The target was a cyclophilin-like domain-containing protein from Trichococcus.

Target sequence: MAKTMKLQLDGIAYTATLQENTVTDMLVLQGPIELLLKRYAGQEYYAPLPNPLPISGMPTTTTVHAGGLYCYEGFGVLSIPFQDVPVHPYEAMHLGDINEDILSHLANAGNAISARLEIVVA

Starting minibinder sequence: QRRLTREERREARRERREAKAIIKLLRRLLKRGKEGSPAHRGAERGLAYYEWAYDFYMAALRQ

Backbone model:
């Protein structure tokens, strides 16, 4: 079953196509989530998820890509990068990709982005 | 991690200081709070997050 995340970032609507796995299944079960994403450097926005995701044992990456959605290992921190950057020694699980071009929005956003996330199963 | 610009390093140092202060506050709250209460569980989650964030900024600054 296809999983689509609806994202509102400061009220601007986007969508993301999620990976199909047990982690994104758990994210669907959390229902609508509101986060205050904080800017990290010139590369990504991040926030802790309200409930942990079970990413232990899942494939991870040490390079993140602009427009992707990631969850960092160690603590359930959601990240939306707007640059292609290495993050070693940290590892993140790729959750999916935002379908629209958001790079200019994120590059020009301020210290924080108000986010509303909801996953819809087709 | 990529090399940070001078401005980005300044921001990372500020965030690391803020995380350290929050960690100290949360550790005090956990000593005083009722174990198992909603407030205590919230402080436990907060502490885990800020410890992770502190380490992340430490790693970023080692570039």
């Amino acid at each position: 079953m296809a999983k689509t995340m609806k994202l509102q970032l400061d009220g601007i609507a986007y969508t993301a196509t999620l990976q199909e796995n047990t982690v994104t299944d758990m994210l669907v079960l959390q229902g609508p989530i509101e986060l205050l994403l904080k800017r990290y450097a010139g590369q990504e926005y991040y926030a802790p998820l309200p409930n942990p995701l079970p990413i232990s044992g899942m494939p991870t990456t040490t390079t993140v890509h602009a427009g992707g959605l990631y969850c960092y290992e160690g603590f359930g921190v959601l990240s939306i990068p707007f640059q292609d950057v290495p993050v070693h020694p940290y590892e993140a699980m790729h959750l999916g990709d935002i379908n629209e071009d958001i790079l200019s929005h994120l590059a020009n956003a301020g210290n924080a982005i108000s986010a509303r996330l909801e996953i819809v199963v087709a | 991690q990529r090399r940070l610009t001078r401005e980005e390093r300044r921001e990372a140092r500020r965030e690391r200081r803020e995380a350290k202060a929050i960690i100290k506050l949360l550790r005090r709250l956990l000593k005083r709070g009722k174990e198992g209460s909603p407030a205590h569980r919230g402080a436990e989650r907060g502490l885990a997050y800020y410890e992770w964030a502190y380490d992340f900024y430490m790693a970023a600054l080692r570039q």

All structures and effects came from comparing computed predictions, not from measurement.

## Variant 1: E8V and E15D

Two glutamates in the binder's first helix were replaced. Their contacts were unknown, because the starting design could not be placed reliably on the target. With E8V and E15D included, the binder was predicted to underperform the start. Its placement stayed uncertain, and the start remained the current lead.

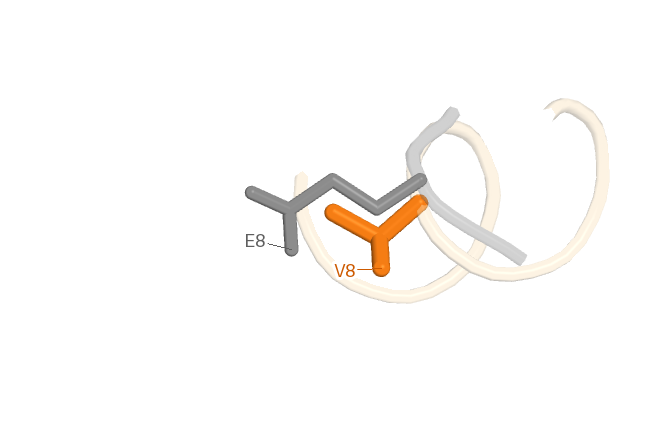
E8V, with the old binder overlaid on the new pose (old side chain gray, new orange); target residues, otherwise blue, are too distant to appear. Only one of the repeated predictions is pictured each time, with dashes for its possible hydrogen bonds; the text counts only contacts that most of the models share.

## Variant 2: Y49W and D55W

Tryptophans replaced a tyrosine and an aspartate in helix 2, neither with known partners. The predicted verdict was a loss. The added bulk may have fitted poorly, but there was no dependable pose to inspect.

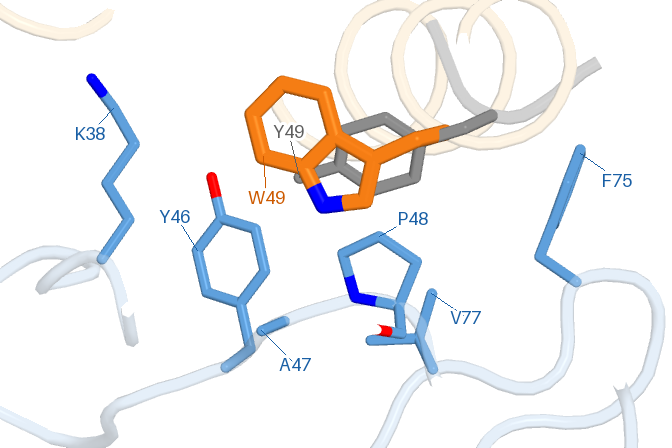
Y49W near target K38, Y46, P48, F75 and V77.

## Variant 3: Q1M and F56N

The binder's N-terminal glutamine became methionine, and a helix 2 phenylalanine became asparagine, both from undefined surroundings. The model returned impaired binding. The complex remained unresolved, and this pair alone could not show which substitution was responsible.

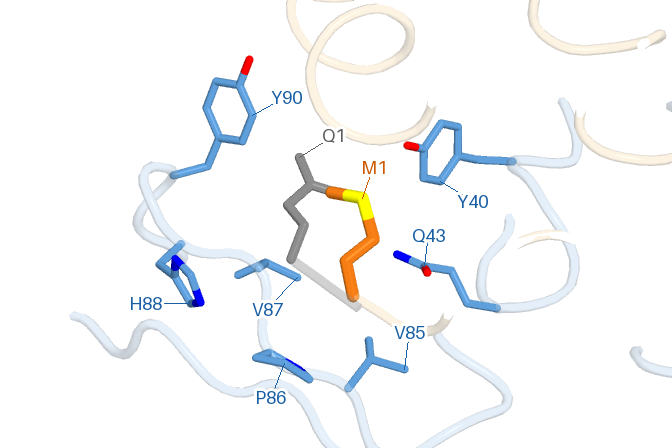
Q1M near target Y40, V87, H88 and Y90.

## Variant 4: Q1M and W52M

Methionine replaced both the terminal glutamine and the helix 2 tryptophan, whose contacts were also unknown. What the pair produced was weaker predicted binding. No trustworthy contacts emerged to explain it.

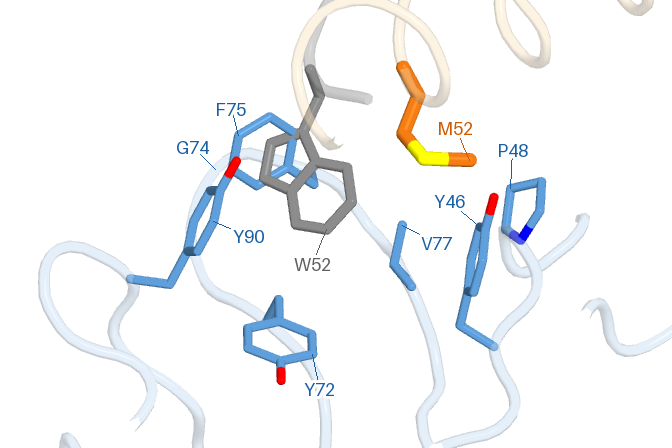
W52M near target Y72, G74, F75, V77 and Y90.

## Variant 5: E15D and W52F

These conservative substitutions shortened an acid in helix 1 and shrank an aromatic ring in helix 2. Carrying both, the binder was expected to track the current lead closely. Neither design had a settled pose, so the tie said little about tolerance, and the pair was dropped.

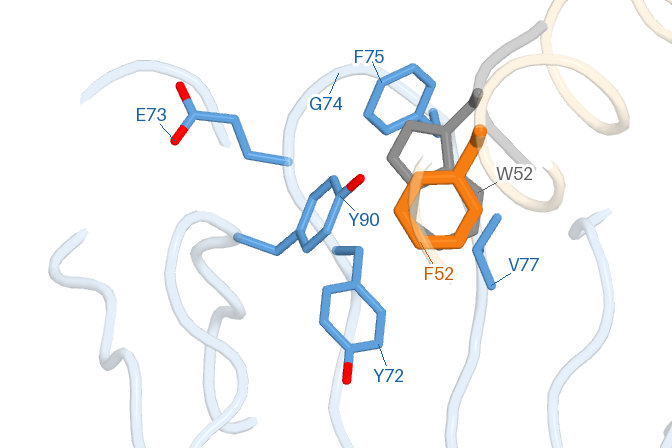
W52F near target Y72, E73, F75 and Y90.

## Variant 6: Y49I

Branched isoleucine replaced the helix 2 tyrosine, whose partners were still undefined. The computed verdict was a loss. The ring or its hydroxyl may have mattered, though the pose was too uncertain to tell.

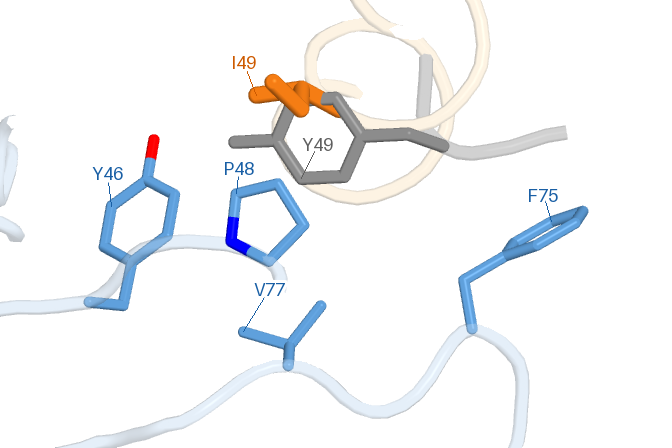
Y49I near target Y46, P48, F75 and V77.

## Variant 7: R2A

An arginine of unknown contacts in the binder's N-terminal loop was trimmed to alanine. The model indicated impaired binding. Arginine offers charge and hydrogen bonds that alanine lacks, but no reliable structure tied either to the result.

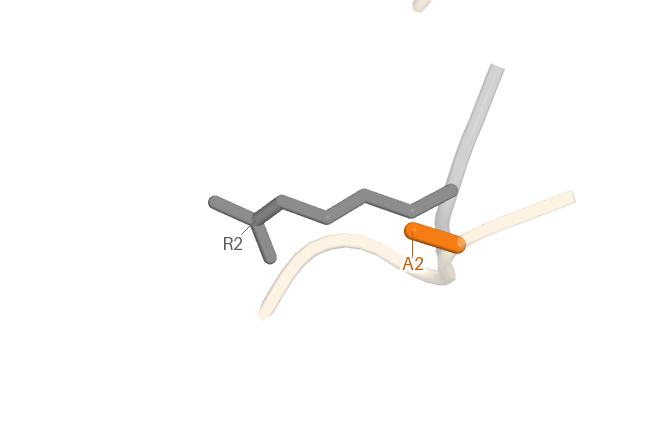
R2A, with the old binder overlaid on the new pose and no target residue near enough to draw.

## Variant 8: R45M and W52V

In helix 2, an arginine lost its charge and the tryptophan gave way to small valine. The predicted result was weaker binding. Contacts were uncertain before and after, leaving the cause open.

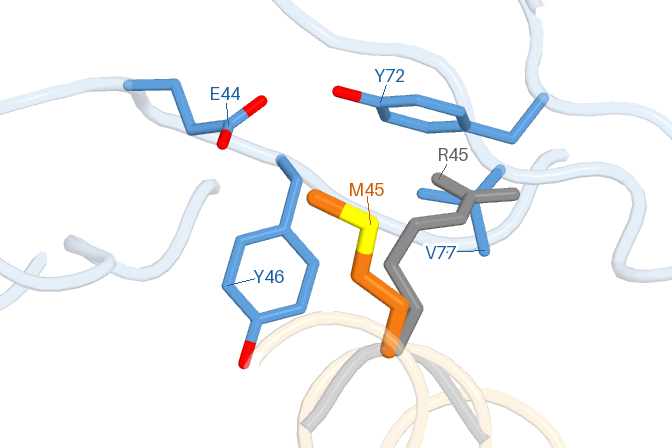
R45M near target E44, Y46, Y72 and V77, with the old binder overlaid on the new pose.

## Variant 9: Q1M

The terminal glutamine, with no established partners, became methionine on its own. With only Q1M included, the binder was predicted to outbind the start by a wide margin, and it became the current lead.

A well-defined pose appeared, with binder M1 resting against target V87 and Y90 and forming a backbone-to-backbone hydrogen bond with target H88. Glutamine has the same backbone, so the benefit probably came from the hydrophobic side chain seating the terminus. By comparison, F56N and W52M had each evidently erased this benefit.

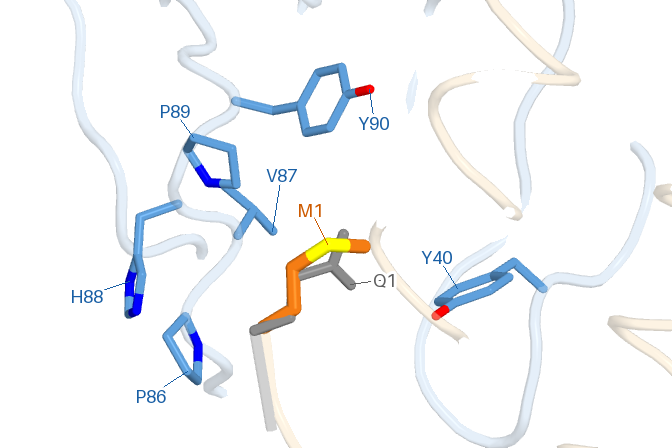
Q1M near target V87, H88, P89 and Y90.

## Variant 10: Y49E

Glutamate replaced binder Y49, which had lain against target P48, F75 and V77. The predicted verdict was a large loss. The pose became unreliable, plausibly because a charged group suited this nonpolar patch poorly.

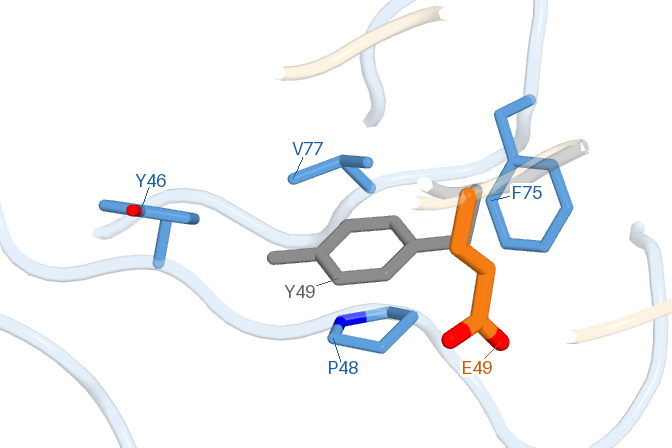
Y49E overlaid on the earlier pose, near target P48, F75 and V77.

## Variant 11: R16A and F56H

Binder R16, in helix 1, had no persistent contact, whereas F56 nestled among target Y40, Y72 and Y90, its backbone hydrogen bonding to the last. For alanine and histidine at these sites, the model reported severely impaired binding. No clear pose survived. Polar histidine among the tyrosines seemed the likelier cause, although it was not isolated.

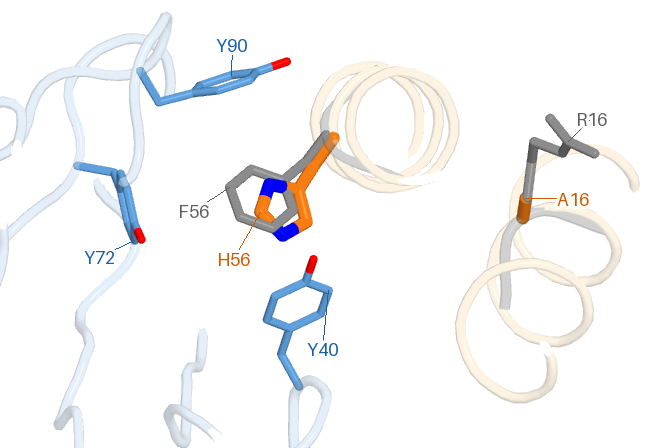
F56H and R16A overlaid on the earlier pose, with target Y40, Y72 and Y90.

## Variant 12: R2L and R45Y

Binder R2 had hydrogen bonded to target Q43, while binder R45 touched target F75 and bonded to the backbone of target L49 and P50. What leucine and tyrosine produced in their place was weaker modelled binding.

Binder L2 met target V85 and Q43, bonding to the latter through its own backbone. Binder Y45 contacted target P50, P52 and F75, keeping the hydrogen bond to L49 but not to P50. Binder M1 switched its backbone bond from target H88 to P86, and binder F56 lost target Y72. The added packing apparently did not repay these disturbances.

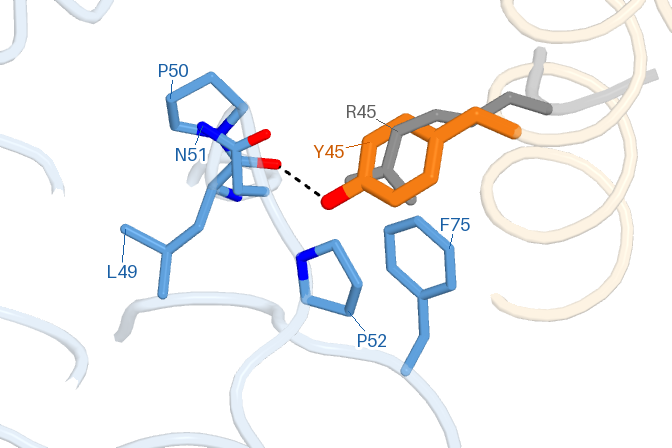
R45Y near target L49, P50, P52 and F75.

## Variant 13: Y49R

Arginine replaced the binder tyrosine covering target P48, F75 and V77. As long as it carried Y49R, the binder was expected to fall far below the current lead. Its placement became uncertain. With both charges and isoleucine faring poorly, the patch seemed to prefer tyrosine's flat, neutral ring.

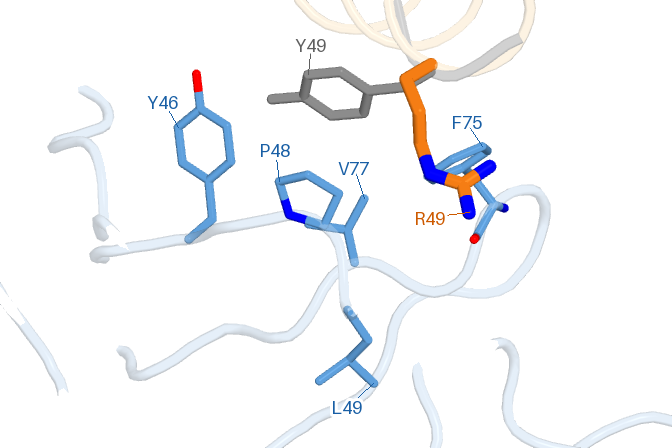
Y49R overlaid on the earlier pose, near target P48, F75 and V77.

## Variant 14: R45F and F56P

Phenylalanine replaced binder R45, which had bonded to the target backbone, and proline replaced binder F56 amid the target tyrosines. The computed verdict was a heavy loss. No credible pose remained. Phenylalanine's side chain cannot donate those hydrogen bonds, and proline tends to disrupt helices, so either could have contributed.

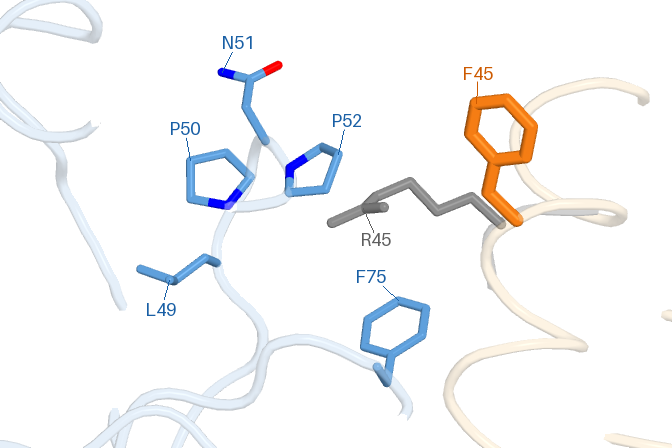
R45F overlaid on the earlier pose, near target L49, P50 and F75.

## Variant 15: E8G

Binder E8 had leaned on target A41 and hydrogen bonded to the backbone of target G42. For glycine here, the model gave sharply impaired binding. The binder no longer docked convincingly, perhaps because glycine both removed this anchor and loosened helix 1.

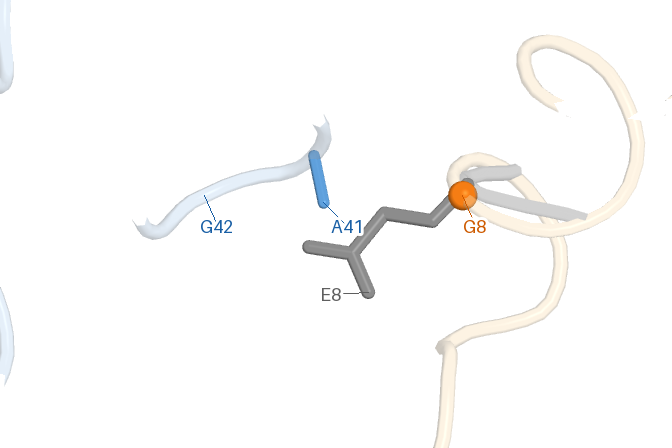
E8G overlaid on the earlier pose, near target A41 and G42.

## Variant 16: R16A and A53L

Binder R16 in helix 1 was shortened, and A53 in helix 2 was enlarged. Neither had touched the target consistently. What the pair produced was much tighter predicted binding, and both joined Q1M in the current lead.

Binder L53 now reached target Y46, while A16 made no lasting contact. Leucine probably filled space beside the aromatic ring, though a contribution from R16A could not be excluded.

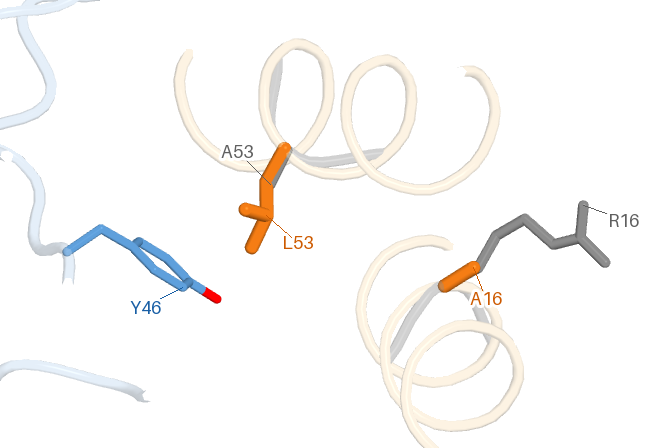
A53L and R16A, with target Y46.

## Variant 17: M1V and E15R

Binder M1 had contacted target V87, P89 and Y90 and bonded to H88, while binder E15 formed a salt bridge with target K38. With M1V and E15R included, the binder was predicted to trail the current lead badly. The pose became indeterminate. Valine may have lacked methionine's reach, and arginine may have repelled the lysine.

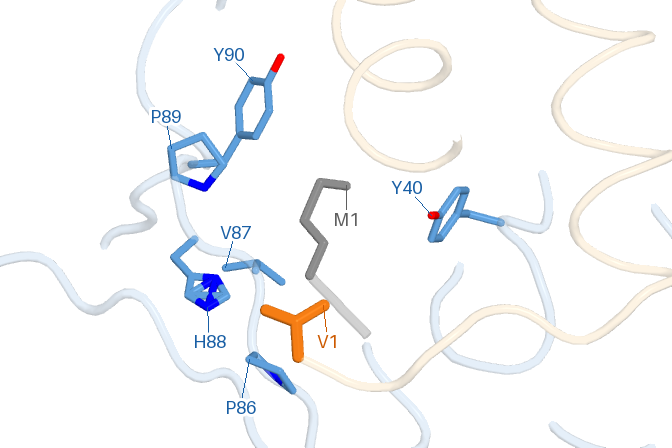
M1V overlaid on the earlier pose, near target V87, H88, P89 and Y90.

## Variant 18: L4V

Valine replaced L4 in the binder's N-terminal loop, which had only grazed target Y40 and A41. The predicted verdict was a large loss.

Binder V4 still brushed target A41, but its neighbours rearranged. Binder M1 gained target Y40 while losing P89 and the backbone-to-backbone bond with H88, and binder R2 traded target Q43 for A41 and V85. Leucine's own contacts hardly explained the drop, so it may have served to shape the loop.

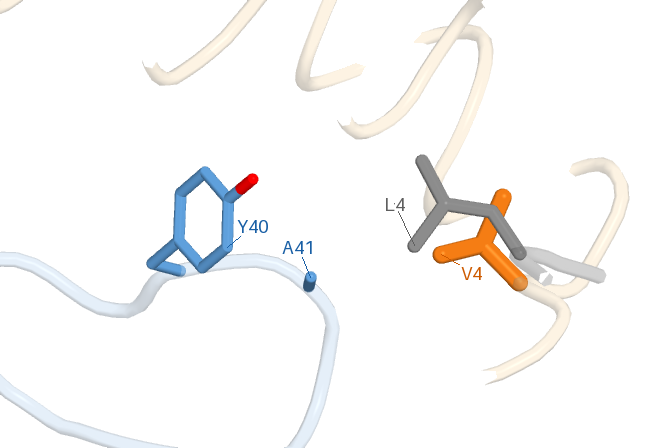
L4V near target Y40 and A41.

## What the predictions favored

The best design carried Q1M, R16A and A53L, and was predicted to bind far better than the start.

Final sequence: MRRLTREERREARREAREAKAIIKLLRRLLKRGKEGSPAHRGAERGLAYYEWLYDFYMAALRQ

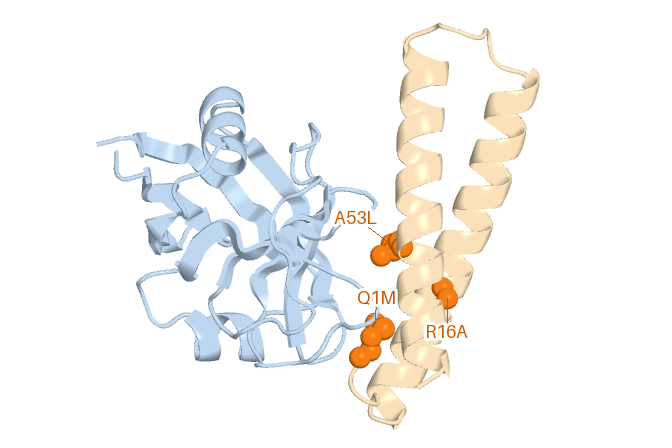
The final complex, with the target pale blue, the binder pale orange and side chains differing from the start as orange spheres.

The predictions favored an aromatic, hydrophobic face on binder helix 2. Its Y49 covered target P48, F75 and V77; its W52 lay against target Y72, G74, F75, V77 and Y90; and its F56 sat among target Y40, Y72 and Y90. Leucine at binder position 53 extended this face to target Y46.

They also favored methionine at binder position 1, along the target loop from V87 to Y90, with leucine retained at position 4. Polar side chains completed the modelled interface: binder R2 paired with target Q43, binder E8 with the target G42 backbone, binder E15 with target K38, and binder R45 with the target L49 backbone. Binder positions 15 and 45 were only varied alongside others, so their preferences were less certain.

The predictions argued against charge at binder position 49, nonaromatic replacements at 52, polar residues or proline at 56, glycine at 8, and shortening the side chain at 4, however slight its contact looked.